Mutating a minibinder against a Pseudomonadota DNA-binding protein

The target is a DNA-binding protein from Pseudomonadota.

Target sequence: MSLSNLLAIQRLQRFEASPQGVQRLLAAAERNLADAGLPALSPENRFDAAYKCIMQCATIGLWAHGYRTPTSQTGHHQTTLQCLIHTLGVPAEVLIVLDALRKRRNQNDYEGEPVSPAAVAECRVQAQDLLARTRGFLQTEFPHLIALSP

Starting binder sequence: SEEELRRLREFLIRLLERLYRKTRSPAIKRQIEVYKEELRAGGSSETEAENIRDHARAVIRYLQ

All structures and effects described here are computed predictions, and none has been confirmed by experiment.

The first candidate carries D54E in the binder's third helix, where the aspartate rests against target K103. The mutation is predicted to be neutral. Glutamate adds a salt bridge to K103, but binder I28 loses touch with target E93, and the starting sequence remains the working design.

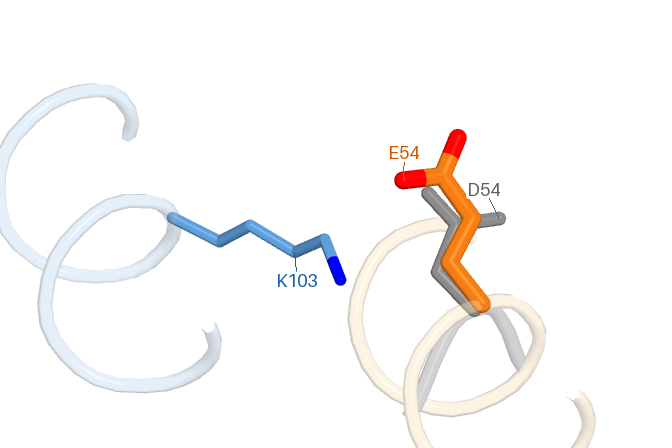
D54E beside target K103, with the old side chain in gray, the new one in orange and target residues in blue. Dashes in these pictures mark polar contacts in a single prediction; the text counts only contacts that most of the models share.

T47I replaces a third-helix threonine that lies against target Q107 and E111. Predicted affinity is essentially unchanged, and T47 stays. Isoleucine meets the same residues, whose polar side chains probably offer little reward for extra hydrophobic surface.

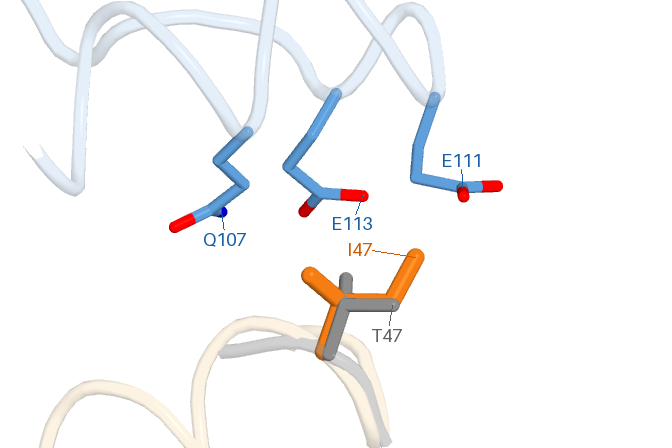
T47I with target Q107, E111 and E113.

The next candidate pairs Y35D with Y62F. Y35, in the second helix, only grazes target R104, while Y62, in the third, packs against target A92, E93 and I96 and hydrogen bonds to E93. The modelled interface deteriorates sharply. D35 finds no steady partner, F62 keeps the packing without the hydrogen bond, and first-helix L19 and T23 come away from E93. Either tyrosine could account for the loss.

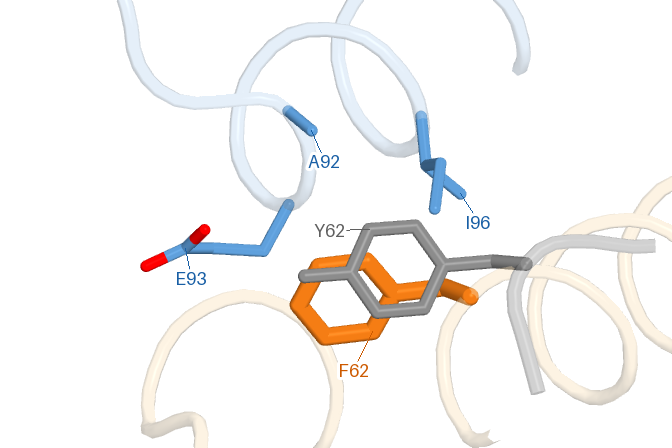
Y62F with target A92, E93 and I96.

I28V and N51Q also come together. I28, in the second helix, contacts target E93; N51, in the third, lies along target K103 and hydrogen bonds to Q107. The pair is predicted to be strongly deleterious. No reliable binding pose emerges, so there are no contacts to interpret and neither mutation can be singled out.

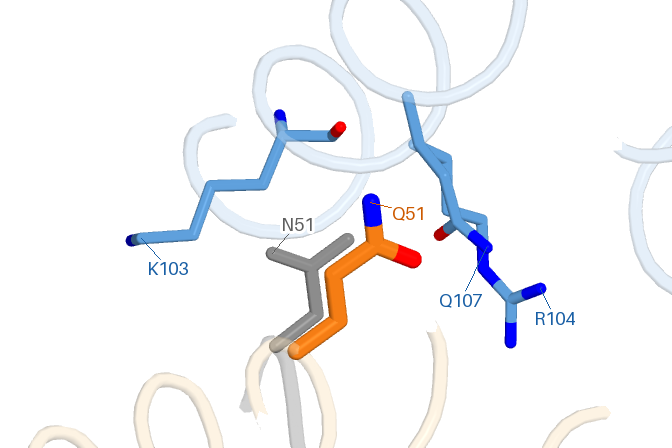
N51Q laid onto the earlier design's pose, with target K103, R104 and Q107.

Q31L changes a second-helix glutamine that touches target V97 and E122 and hydrogen bonds to the latter. The modelled interface improves, and this becomes the working design. Leucine keeps the V97 contact, while binder R30 moves its salt bridge from target D129 to E122. A nonpolar side chain likely suits the valine better, with the arginine taking over as partner for the acid.

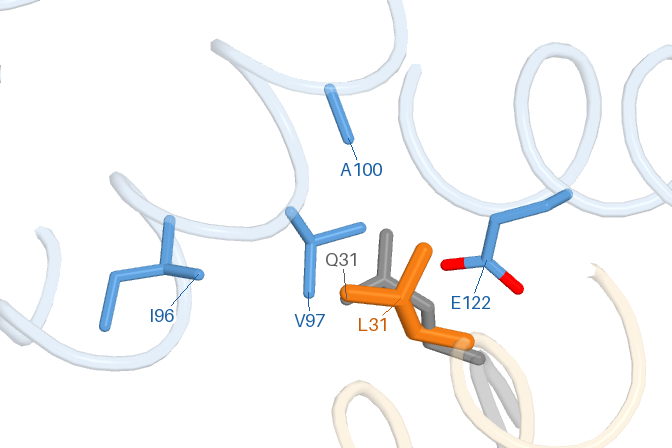
Q31L with target I96, V97, A100 and E122.

Y35W alters the binder tyrosine that now packs against target R104. Predicted affinity is much lower. Tryptophan makes no lasting target contact, and binder E38, E48 and V59 lose interactions with target S116, Q107 and I96, respectively. The larger ring may fit poorly here and disturb the way both helices sit.

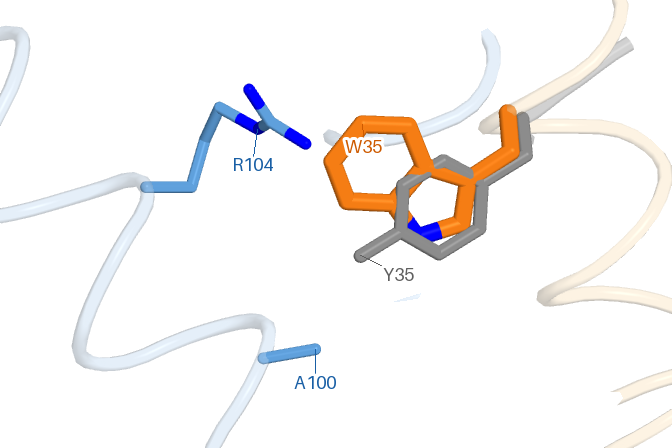
Y35W with target A100 and R104.

E33Q removes the charge from a second-helix residue that just brushes target A118. The modelled interface is about as good as before, and E33 is retained. Glutamine has no consistent target contact, as befits a position on the margin of the site.

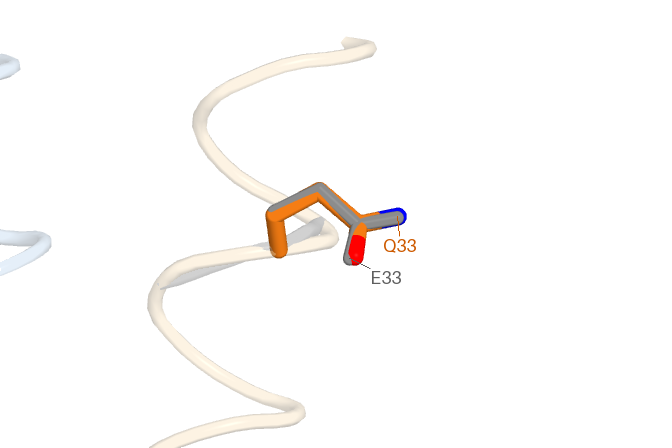
E33Q, with no target residue close enough to be drawn.

N51W puts a large aromatic in place of the binder asparagine lying along target K103. This is predicted to impair binding. Tryptophan reaches target K103, N106 and Q107, but binder E38 loses its hydrogen bond to target S116. Wider contact does not ensure a better fit, and the bulk may be awkward among these polar residues.

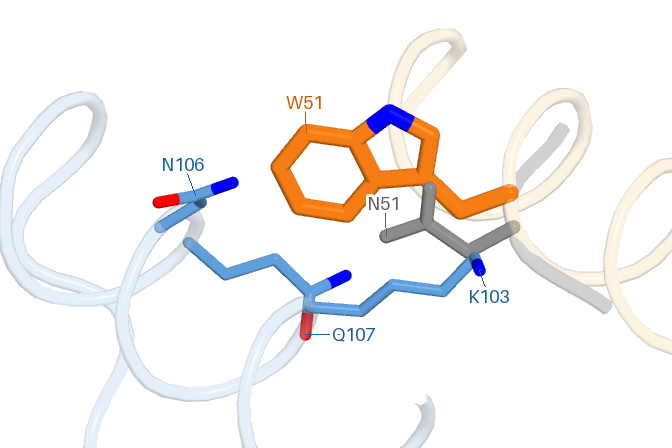
N51W with target K103, N106 and Q107.

H55I mutates a third-helix histidine that, in the working design, only skims target A100 and K103. Predicted affinity is higher, and the mutation is carried forward with Q31L. Isoleucine packs against both residues, although binder Y35 gives up its contact with target R104. The branched hydrocarbon probably matches the alanine and the aliphatic stem of the lysine better than a polar ring does.

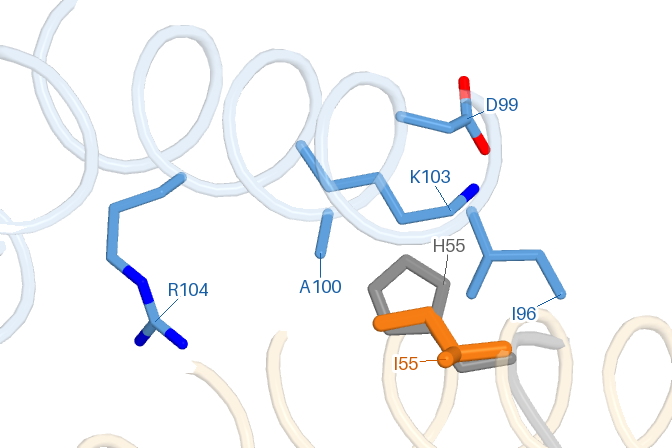
H55I with target I96, D99, A100, K103 and R104.

E48P replaces a third-helix glutamate that forms a salt bridge with target R104 and a hydrogen bond with Q107. The modelled interface deteriorates severely. Proline touches Q107 but makes neither polar interaction. Binder S45 and T47 pick up hydrogen bonds to R104, while binder E37 loses its own to target S116 and the A118 backbone. Losing the charge is a likely cost, and proline may also distort the local backbone.

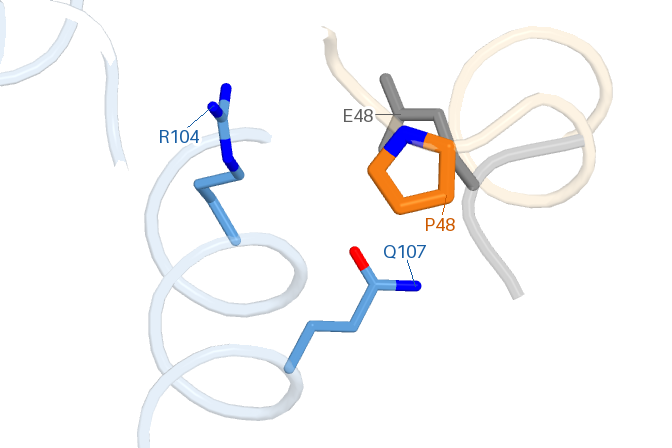
E48P with target R104 and Q107.

S1G trims the binder's N-terminal residue, which has no steady contact with the target. It is predicted to be neutral and is not adopted at this point. Glycine is just as uninvolved in the interface.

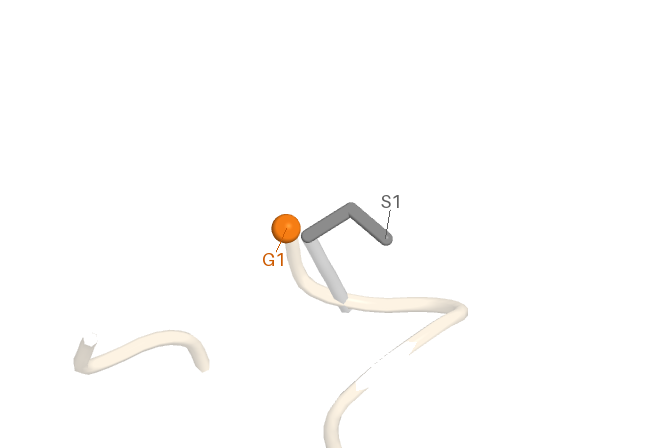
S1G, with no target residue near enough to be shown.

E48H returns to the binder glutamate that links target R104 and Q107. The mutation is predicted to be deleterious. Histidine keeps a hydrogen bond to Q107 and touches target E113, but the R104 salt bridge disappears, as does the hydrogen bond from binder E38 to target S116. Taken with the proline result, this suggests that the negative charge at position 48 matters.

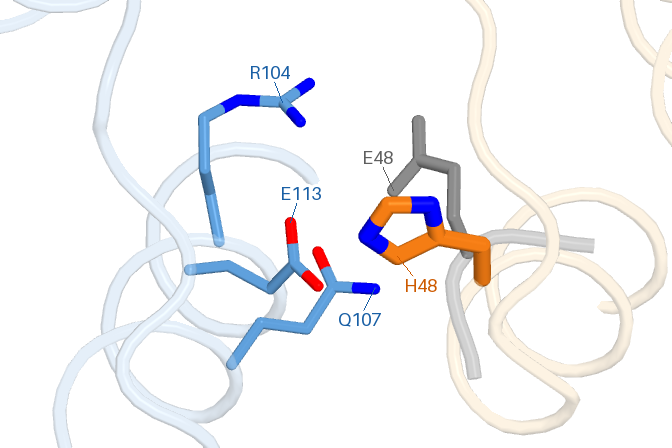
E48H with target R104, Q107 and E113.

The next candidate combines T23H and V34Y. T23, in the first helix, touches target E93, and V34, in the second, sits on target A118 and A119. Predicted affinity is lower. H23 has no stable partner, Y34 leaves the alanines to pack and hydrogen bond with target R104, and binder L31 loses target V97. Tyrosine may be too large for the alanine patch, though its effect cannot be separated from that of T23H.

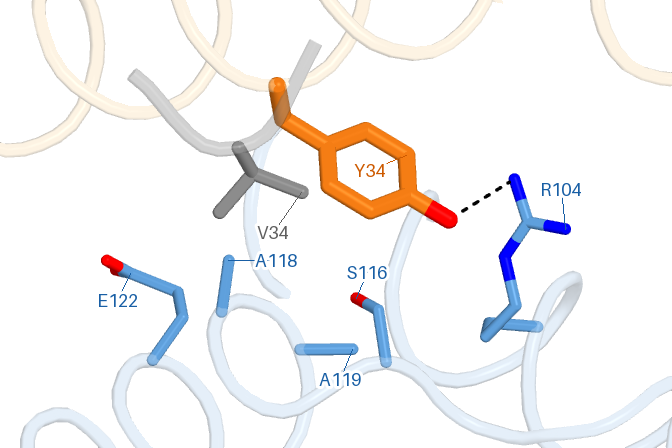
V34Y with target R104, S116, A118, A119 and E122.

S1G now appears alongside E38D. Binder S1 makes no steady contact, whereas E38, in the second helix, has a salt bridge to target R104 and a hydrogen bond to S116. The pair is predicted to improve binding, and both mutations enter the working design. Aspartate keeps the salt bridge and drops the hydrogen bond, while binder E37 gains packing against S116. Since S1G alone made no difference, E38D is the probable source; the shorter acid may hold R104 while leaving room for its neighbor.

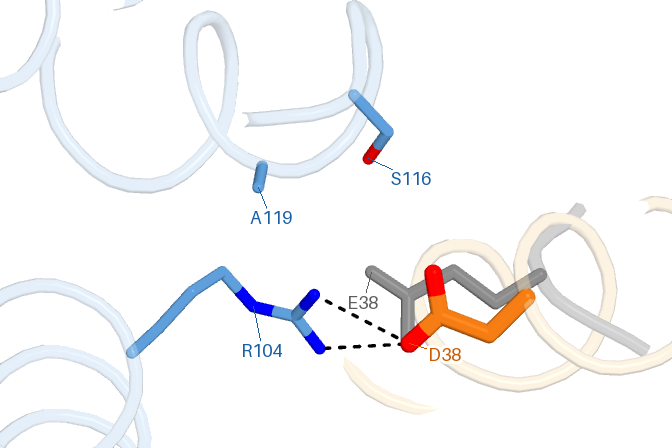
E38D with target R104, S116 and A119.

I28V, this time alone, shortens the binder side chain that contacts target E93. Predicted affinity holds roughly level, and I28 stays. Valine keeps that contact, and binder A27 and A58 now meet target V97 and I96. The earlier loss of a reliable pose may therefore stem from N51Q or the combination, although the surrounding sequence has since changed.

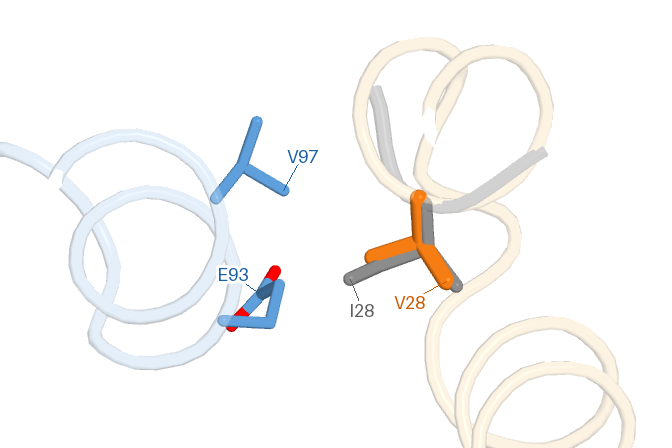
I28V with target E93 and V97.

I28K places a positive charge at the same binder position, next to target E93. It is predicted to impair binding severely. No credible pose is found, despite the apparent chance of a salt bridge. Because valine is tolerated, the position plausibly needs a compact nonpolar residue, either near target V97 or to support the binder's own fold.

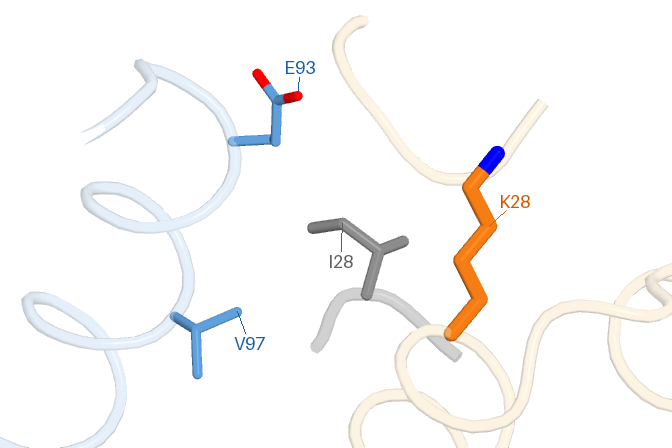
I28K with target E93 and V97.

D38Y exchanges the binder aspartate that pairs with target R104 for an aromatic residue. The modelled interface deteriorates. Tyrosine packs against target R104 and E113 and hydrogen bonds to E113, but the salt bridge is gone and binder E37 no longer packs on target S116 and A118. This agrees with a preference for a small acid at position 38.

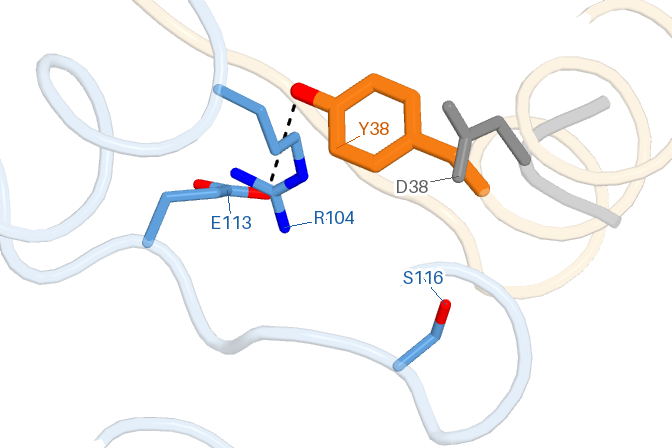
D38Y with target R104, E113 and S116.

N51Q and D54Y alter two third-helix residues that both lie against target K103, with D54 now also forming a salt bridge to it. Together they are predicted to be deleterious. Q51 keeps the K103 contact and hydrogen bonds to target Q107. Y54 packs against target D99 and K103 and hydrogen bonds to Q78 and D99, but the salt bridge is lost and binder I55 separates from K103. Those losses may outweigh the new bonds, though neither mutation is tested alone.

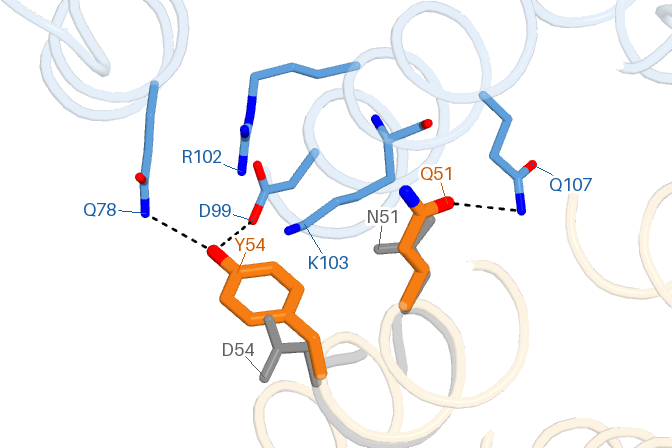
D54Y and N51Q with target Q78, D99, R102, K103 and Q107.

The best design overall carries S1G, Q31L, E38D and H55I. Its modelled interface is far better than the starting one and is predicted with confidence.

Final binder sequence: GEEELRRLREFLIRLLERLYRKTRSPAIKRLIEVYKEDLRAGGSSETEAENIRDIARAVIRYLQ

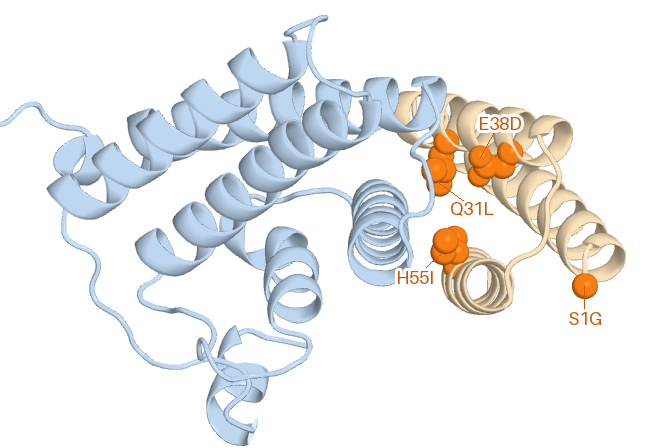
The final complex, with the target in pale blue, the binder in pale orange and side chains that differ from the start as orange spheres.

Against this target, the predictions favor aliphatic side chains at the center of the interface: binder L31 on target V97 and A100, and binder I55 on target A100 and K103. Beside them, binder position 28 accepts isoleucine or valine, and binder V34 covers target A118 and A119.

Around that center, they favor complementary charges and hydrogen bonds. Binder position 38 does best with aspartate facing target R104. Position 48 prefers glutamate, which bonds to target Q107 and, in some models, R104. Either acid serves at position 54, beside target K103. The best design also has binder R30 paired with target E122, binder E37 bonded to target S116 and the A118 backbone, and binder Y62 against target A92, E93 and I96, although their individual contributions are not isolated. Binder positions 1, 33 and 47 tolerate the substitutions tried.

The predictions disfavor lysine at binder position 28, proline or histidine at 48, tryptophan at 35 or 51, and tyrosine at 38. Tyrosines at 34 and 54 are also suspect, though each appears only with a second mutation. Close nonpolar packing and well-placed acids fare better in these models than large rings that reach additional target residues.